# Minibinder swaps against triosephosphate isomerase

The target is triosephosphate isomerase from Candidatus Saccharibacteria.

Target sequence: MNKRLIIANWKMNLTINRASLLAHRLSERIAAKHHVEVVLCPSFLALQSLSLQVDHRKIKLGAQDCYWRDEGPYTGEISATQLRGLASYVIVGHSERRHVFSETDKEIRSKVLFSDRISSL

Starting binder: DDDDDVLVGRYPGPYVITIDFDGDPVFEDPDEDAEVIIFIIDFSDPSDRGDEYERLQEDLILGLVASRSLEEALEVIRERKRAFRRLRR

Structure prediction before any mutation:
Amino acid sequence: MNKRLIIANWKMNLTINRASLLAHRLSERIAAKHHVEVVLCPSFLALQSLSLQVDHRKIKLGAQDCYWRDEGPYTGEISATQLRGLASYVIVGHSERRHVFSETDKEIRSKVLFSDRISSL
Amino acid sequence: DDDDDVLVGRYPGPYVITIDFDGDPVFEDPDEDAEVIIFIIDFSDPSDRGDEYERLQEDLILGLVASRSLEEALEVIRERKRAFRRLRR
């Protein structure tokens, strides 16, 4: 039986309040199923709010990106370590990061290796 | 290039289906025998119709959750893409 992973990448959309409302509607309408996992990937600003709000049996959370260091002088970046407890998944190597923000294959590989500390598929 | 829209699961071999309301799906004929099938739903265009995009995404997620087979899931995707295209007109 195929496991189904449904990942909603919200990108740079939705205020915290709007993200909360959408997550609420989804939470009320989704039935928990053994072979189906729903992952919402809101902006970083909404992760903590949604983590306190969602029923984690129905809805998991993901980050849209992360940096490949635990901590340090990387203004504006968010590490996998900072996401621990908030997100179970991270999106790495999205085409927009490659094509709009010029992420290299080397950077993407570094993020993959580092992000294994959050979740594995 | 094999790193487009990569999640951790993509590298070890599950199939990934990326859904973009403005574009074509990444995989049209996924392997039905795959251990894990990943559907990535991108918020494509935050145009003036943002609340309609939210409803389309909500309905798509629910349809994918409710689907009883890969074939049903793919039909849900096709239907929602047609609805999205009609809204753009």
């Amino acid at each position: 039986m195929n496991k189904r992973l449904i990942i909603a990448n919200w990108k740079m959309n939705l205020t915290i309040n709007r993200a909360s409302l959408l997550a609420h509607r989804l939470s009320e309408r989704i039935a928990a199923k053994h072979h189906v996992e729903v992952v919402l990937c809101p902006s970083f600003l909404a992760l903590q709010s949604l983590s306190l709000q969602v029923d984690h049996r129905k809805i998991k959370l993901g980050a849209q990106d992360c940096y490949w260091r635990d901590e340090g002088p990387y203004t504006g970046e968010i590490s996998a370590t900072q996401l621990r407890g908030l997100a179970s998944y991270v999106i790495v190597g999205h085409s927009e990061r490659r094509h709009v923000f010029s992420e290299t294959d080397k950077e993407i590989r570094s993020k993959v290796l580092f992000s294994d500390r959050i979740s594995s598929l | 290039d094999d790193d487009d829209d990569v999640l951790v699961g993509r590298y070890p071999g599950p199939y990934v289906i990326t859904i973009d309301f403005d574009g074509d799906p990444v995989f049209e004929d996924p392997d039905e025998d795959a251990e894990v099938i990943i559907f990535i739903i991108d918020f494509s265009d935050p145009s003036d119709r943002g609340d309609e995009y939210e409803r389309l995404q909500e309905d798509l997620i629910l349809g994918l959750v409710a689907s009883r087979s890969l074939e049903e899931a793919l039909e849900v995707i096709r239907e929602r893409k047609r609805a999205f295209r009609r809204l753009r007109r």

Nothing here is measured; all structures and binding effects are computational predictions.

## R10Q + A66E

Binder Arg10 has no steady target contact, and helix residue Ala66 grazes target Lys33. What happens to predicted binding with R10Q + A66E is that it goes up, so both swaps carry forward.

Glu66 forms a salt bridge with Lys33, while Gln10 brushes target Tyr89 and Ser119. Elsewhere, binder Asp5 gains packing on target His94, and binder Val8 a backbone hydrogen bond with target Val90. The new charge pair plausibly helps, but neither swap is isolated.

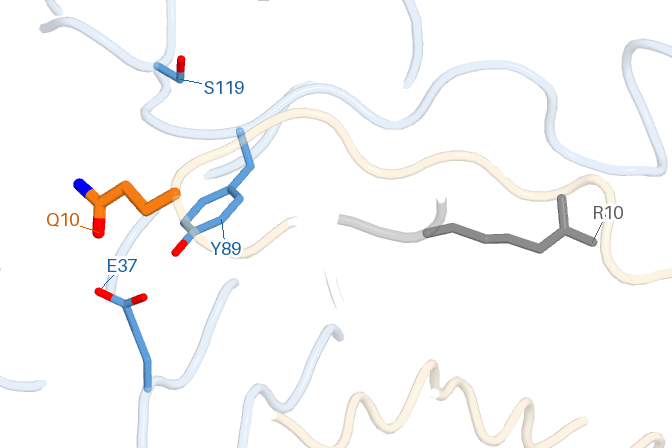
R10Q near target Glu37, Tyr89 and Ser119, old binder overlaid on the new pose, with the old side chain gray, the new orange and target residues blue. The close-ups each come from a single predicted structure, whose polar contacts are dashed; only those that persist from model to model count as bonds in the text.

## D4S + A34L

In the binder's loops, Asp4 rests against target Arg98, and Ala34's backbone hydrogen-bonds to target Asn2. This mutant's predicted affinity decreases relative to the best design so far.

Ser4 only skims target Gly93 and Arg98, and Leu34 has no steady contact. Removing an acid beside an arginine and losing the backbone bond could both contribute.

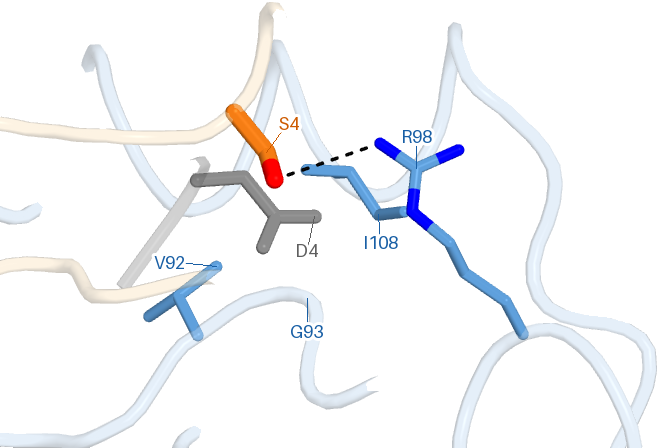
D4S near target Val92, Gly93 and Arg98, old binder overlaid on the new pose.

## D4E + D5G + E54D

Binder Asp4 touches target Arg98, while Asp5 contacts target His94 and the Ser95 backbone. On the helix, Glu54 lies against target Leu14 and Leu22 and pairs with Arg18 and Arg25. The mutant is predicted to be affinity-lowering.

Glu4 and Gly5 make no steady contacts. The shorter Asp54 keeps only Arg18, though binder Asp51 switches from Arg18 to Arg25. Detachment of the N-terminal loop may explain the loss.

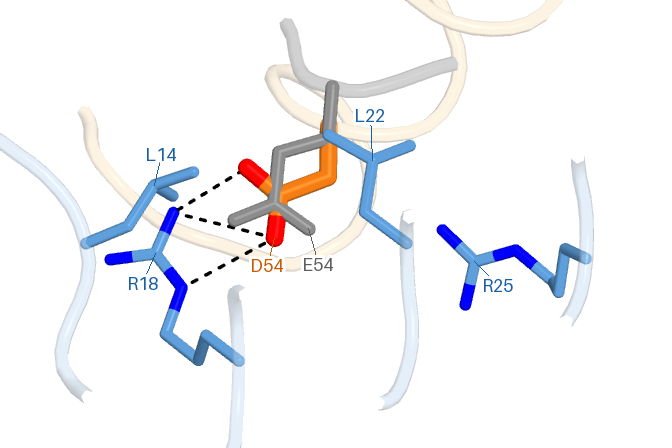
E54D with target Leu14, Arg18, Leu22 and Arg25.

## F39W + E66D

Binder strand residue Phe39 packs against target Arg4 and Ile6 and shares backbone hydrogen bonds with Leu5 and Ile7. Binder Glu66 pairs with target Lys33. With these swaps, computed binding goes down.

Asp66 keeps the salt bridge, and Trp39 retains everything but the Arg4 packing. Binder Asp5 also lets go of target His94 and Ser95. The larger ring may fit less well, though the swaps cannot be separated.

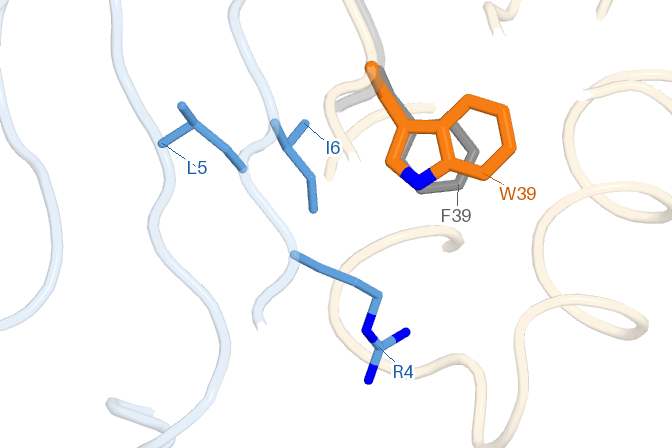
F39W with target Arg4, Leu5 and Ile6.

## I40A + V65L

On the binder strand, Ile40 touches target Ile7; on the helix, Val65 touches target Lys33 and Val36. The mutant's predicted affinity is roughly maintained, and the best design so far stands.

The pose shifts, putting Ala40 against target Asn9 and Lys11, and Leu65 against target Ile30, Val36 and Val38. Binder Ile37 trades its backbone bond with target Lys3 for one with Ile7. Gains and losses appear to cancel.

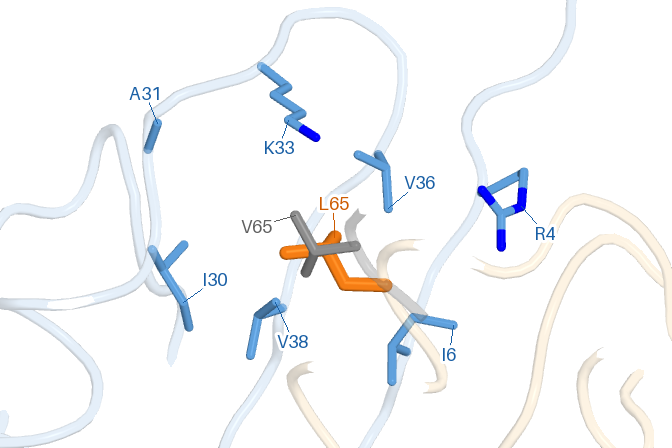
V65L with target Ile30, Lys33, Val36 and Val38.

## F27P + D31N + S67A

Binder loop residues Phe27 and Asp31 have no steady target contact. Ser67, just past the helix, hydrogen-bonds to target Arg4 through both backbone and side chain. The mutant is modelled as affinity-enhancing and becomes the best design so far.

Ala67 keeps only the backbone bond, and Pro27 and Asn31 stay off the target. The contacts do not explain the gain, but the serine hydroxyl seems dispensable.

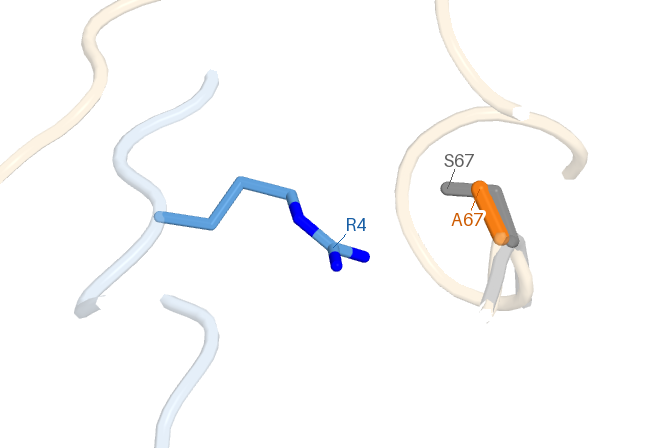
S67A with target Arg4.

## D3P + V36T + P46S

Binder Asp3, Val36 and Pro46 lightly touch target Arg98, Lys3 and Asn13, respectively. Predicted binding goes down with this combination.

Thr36 settles against Lys3, while Pro3 and Ser46 have no steady contacts. The lost contacts were faint, so altered loop flexibility may matter more.

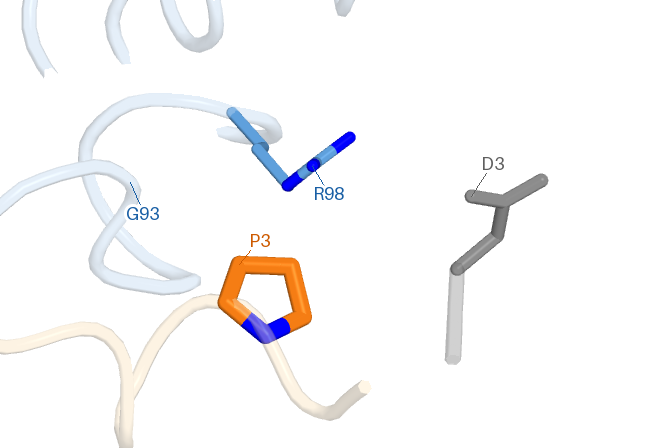
D3P near target Gly93 and Arg98, old binder overlaid on the new pose.

## D3P + I41R

Binder Asp3 grazes target Arg98, and Ile41 ends the strand with backbone hydrogen bonds to target Ile7 and Asn9. The mutant's expected affinity decreases sharply.

No reliable complex emerges. D3P still allowed a pose in the previous mutant, so suspicion falls on Arg41, which would bring a long, charged side chain into largely nonpolar surroundings.

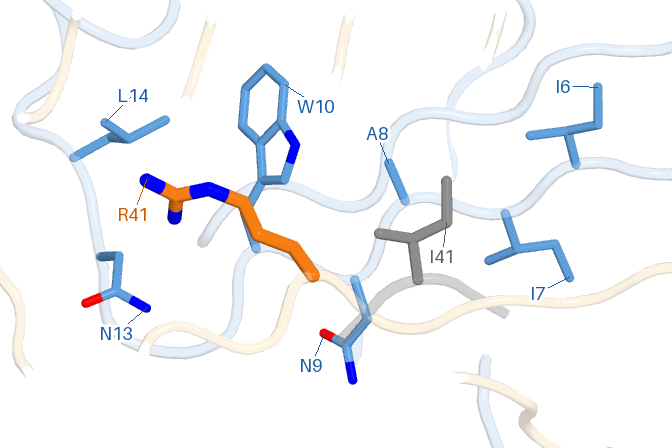
I41R near target Ile6, Ala8, Trp10 and Leu14, mutant overlaid on the earlier design's pose.

## V6Y + L7H + E35L

Binder Val6 brushes target Val92, Leu7 rests on target Ile91, and Glu35 shares a backbone hydrogen bond with target Lys3. The prediction marks this mutant as strongly affinity-lowering.

Its placement on the target is uncertain. Polar histidine may suit Ile91 poorly, but added bulk at binder position 6 or lost charge at 35 could also be responsible.

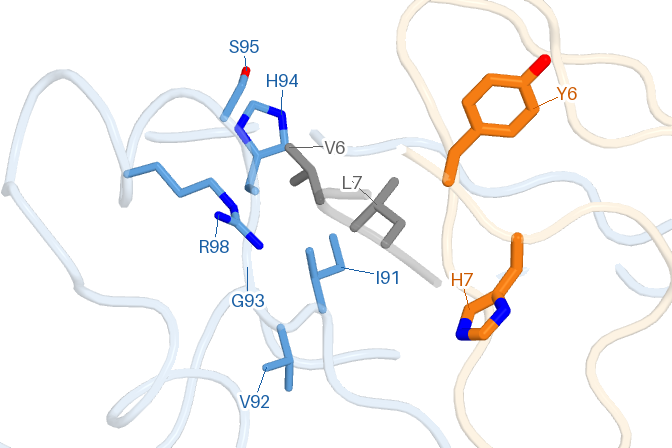
V6Y + L7H near target Ile91, Val92 and His94, mutant overlaid on the earlier design's pose.

## L7A + I38W

Binder Leu7 contacts target Ile91, and strand residue Ile38 lies against target Leu5 and Ile7. Modelled binding goes down steeply.

There is no trustworthy pose to inspect. Alanine would give up hydrophobic contact, while tryptophan could crowd the paired strands.

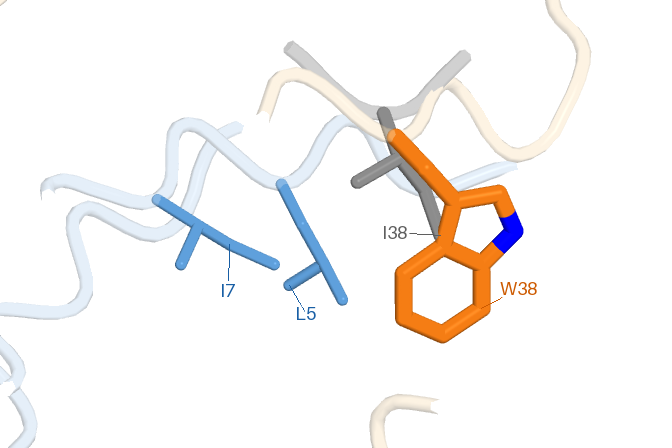
I38W with target Leu5 and Ile7.

## V36E + E54D

Binder Val36 makes slight contact with target Lys3. Binder Glu54 touches target Leu14 and forms salt bridges with Arg18 and Arg25. The mutant's predicted affinity increases, and both swaps join the best design so far.

In a shifted pose, Glu36 packs against Lys3, Asp54 keeps Arg18, and binder Asp51 picks up Arg25. An acid near Lys3 may be favorable even without a salt bridge. E54D also appeared in an unsuccessful mutant, so it looks tolerated, with no benefit of its own established.

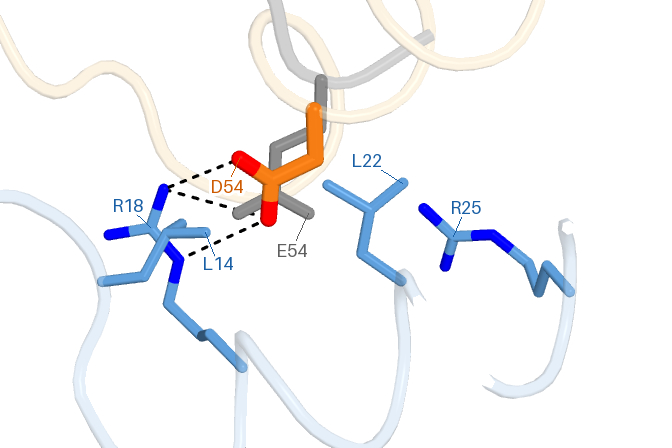
E54D with target Leu14, Arg18, Leu22 and Arg25.

## D29P + P30I

Neither Asp29 nor Pro30, in the loop before the binder's interface strand, steadily touches the target. The mutant is computed to be strongly affinity-lowering.

The new residues also stay clear. Binder Ile41 loses packing on target Ala8, while binder Asp42 gains packing on target Lys11. These changes hardly explain so large a drop; moving the proline may strain the loop.

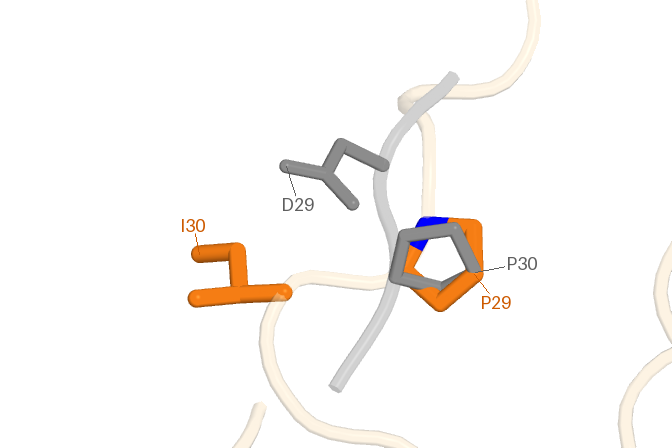
D29P + P30I, old binder overlaid on the new pose, with no target residue close enough to draw.

## E28F + D29P

Binder Glu28 and Asp29 sit in that same loop, without steady target contacts. Here, predicted binding goes down.

Phe28 and Pro29 find no partners, the pose shifts, and binder Ile41 again leaves target Ala8. Proline's backbone restriction could be at fault, as could removing acids from a binder facing a basic surface.

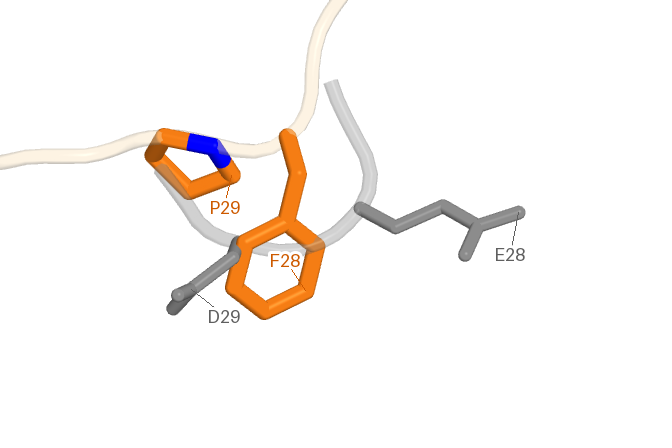
E28F + D29P, with no target residue close enough to draw.

## Y11F + P30I

Binder loop residues Tyr11 and Pro30 make no lasting contact with the target. The mutant's modelled affinity decreases.

Neither replacement reaches the target. Binder Phe43 takes over from Ile41 against target Ala8 and loses its backbone bond to target Lys11. The effect seems indirect, perhaps arising through the binder's fold.

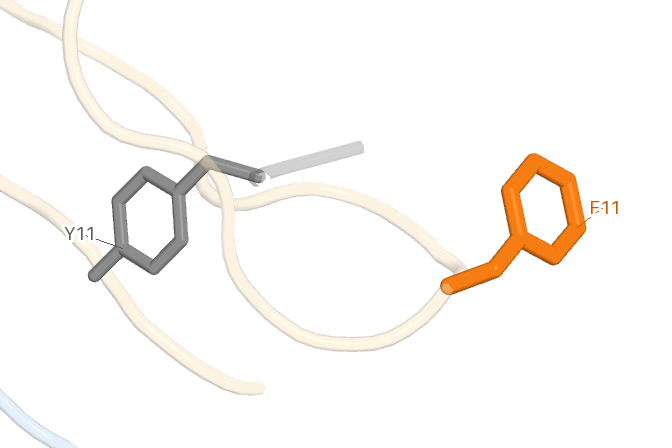
Y11F, old binder overlaid on the new pose, with no target residue close enough to draw.

## E28F + D29P + L62V

Binder Glu28 and Asp29 lack steady target contacts, while helix residue Leu62 leans on target Arg29. This mutant is predicted to be affinity-lowering.

Val62 keeps that contact, and a shifted pose brings Phe28 against target Val112. Binder Ile41 and Asp42 lose packing on target Ala8 and His94, respectively. The two loop swaps already fared worse without L62V, which does not rescue them.

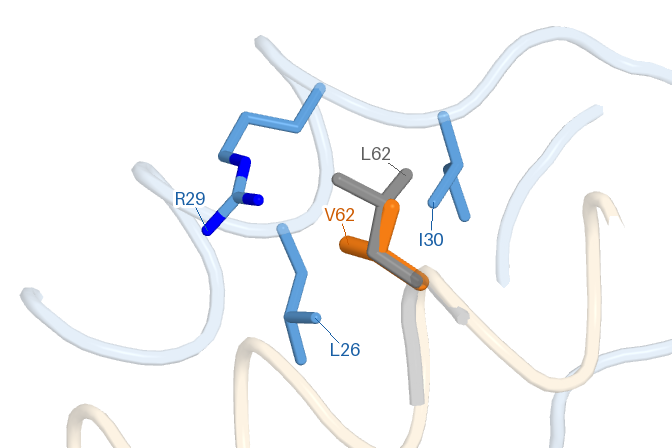
L62V with target Leu26, Arg29 and Ile30.

## F43L + D59P

Binder Phe43 hydrogen-bonds through its backbone to target Lys11, and helix residue Asp59 pairs with target Arg29. Expected binding goes down drastically.

The complex cannot be modelled with confidence. Proline removes the charge partner and probably disrupts the helix, though losing the aromatic ring may contribute.

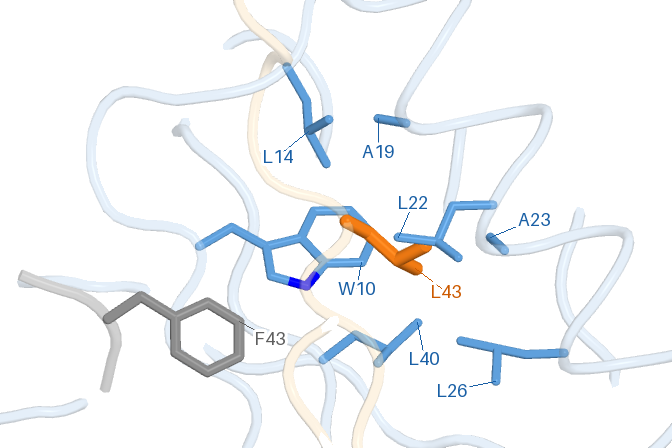
F43L near target Trp10, Leu14 and Leu22, mutant overlaid on the earlier design's pose.

## Y11F + L64Q

Binder Tyr11 has no steady target contact. Helix residue Leu64 packs against target Ile6 and makes a backbone hydrogen bond to target Arg4. The mutant's predicted affinity decreases greatly.

No dependable pose results. Y11F allowed one earlier, so the likelier cause is polar glutamine at a hydrophobic contact.

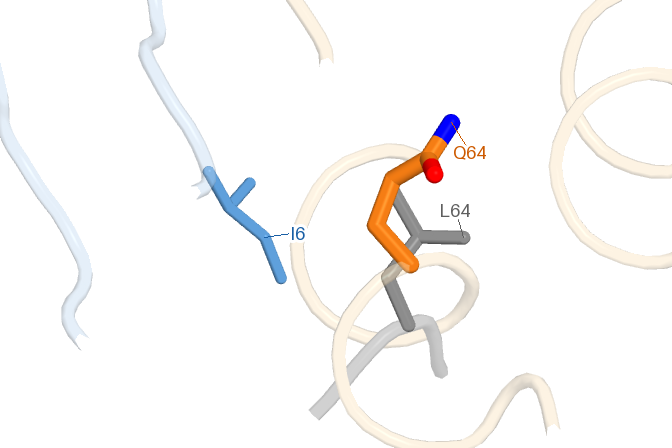
L64Q with target Ile6.

## The final design and what the target wants

The best design overall carries R10Q + F27P + D31N + V36E + E54D + A66E + S67A. It has a confidently modelled interface and far better predicted binding than the start.

Final binder: DDDDDVLVGQYPGPYVITIDFDGDPVPEDPNEDAEEIIFIIDFSDPSDRGDEYDRLQEDLILGLVEARSLEEALEVIRERKRAFRRLRR

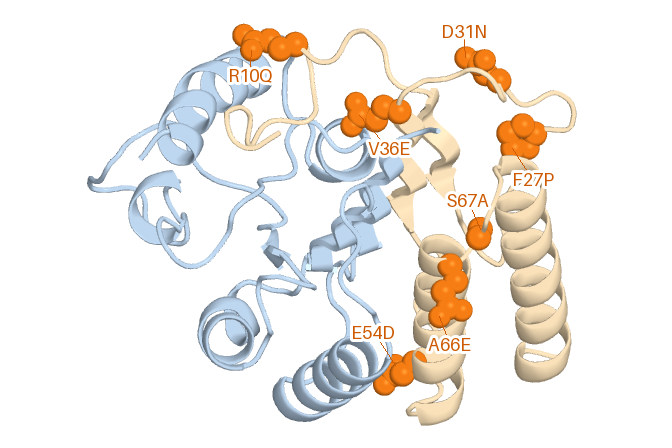
The final complex, target pale blue and binder pale orange, with side chains that differ from the start as orange spheres.

The predictions favor a binder segment, Glu35 to Ile41, that pairs backbone to backbone with target Lys3 through Asn9. Binder Ile37, Ile38, Phe39 and Ile41 supply nonpolar packing, Glu36 lies against target Lys3, and Asp42 engages target Asn9, Lys11 and His94.

On the binder helix, they favor acids at 51, 54, 58 and 59 facing target Arg18, Arg25 and Arg29, with Gln57 hydrogen-bonding to target Trp10. Hydrophobic binder residues Ile61, Leu64 and Val65 cover target Ile6, Leu26, Val36 and Val38. An acid at binder position 66 accompanied an improvement, although its Lys33 salt bridge is not evident in the final model.

The predictions argue against tryptophan at binder positions 38 and 39, arginine at 41, glutamine at 64 and proline within the helix. They also favor retaining Asp4, Asp5, Leu7, Asp29 and Pro30, the last two despite their lack of target contact. Every mutant combines swaps, so each single-position preference remains an inference.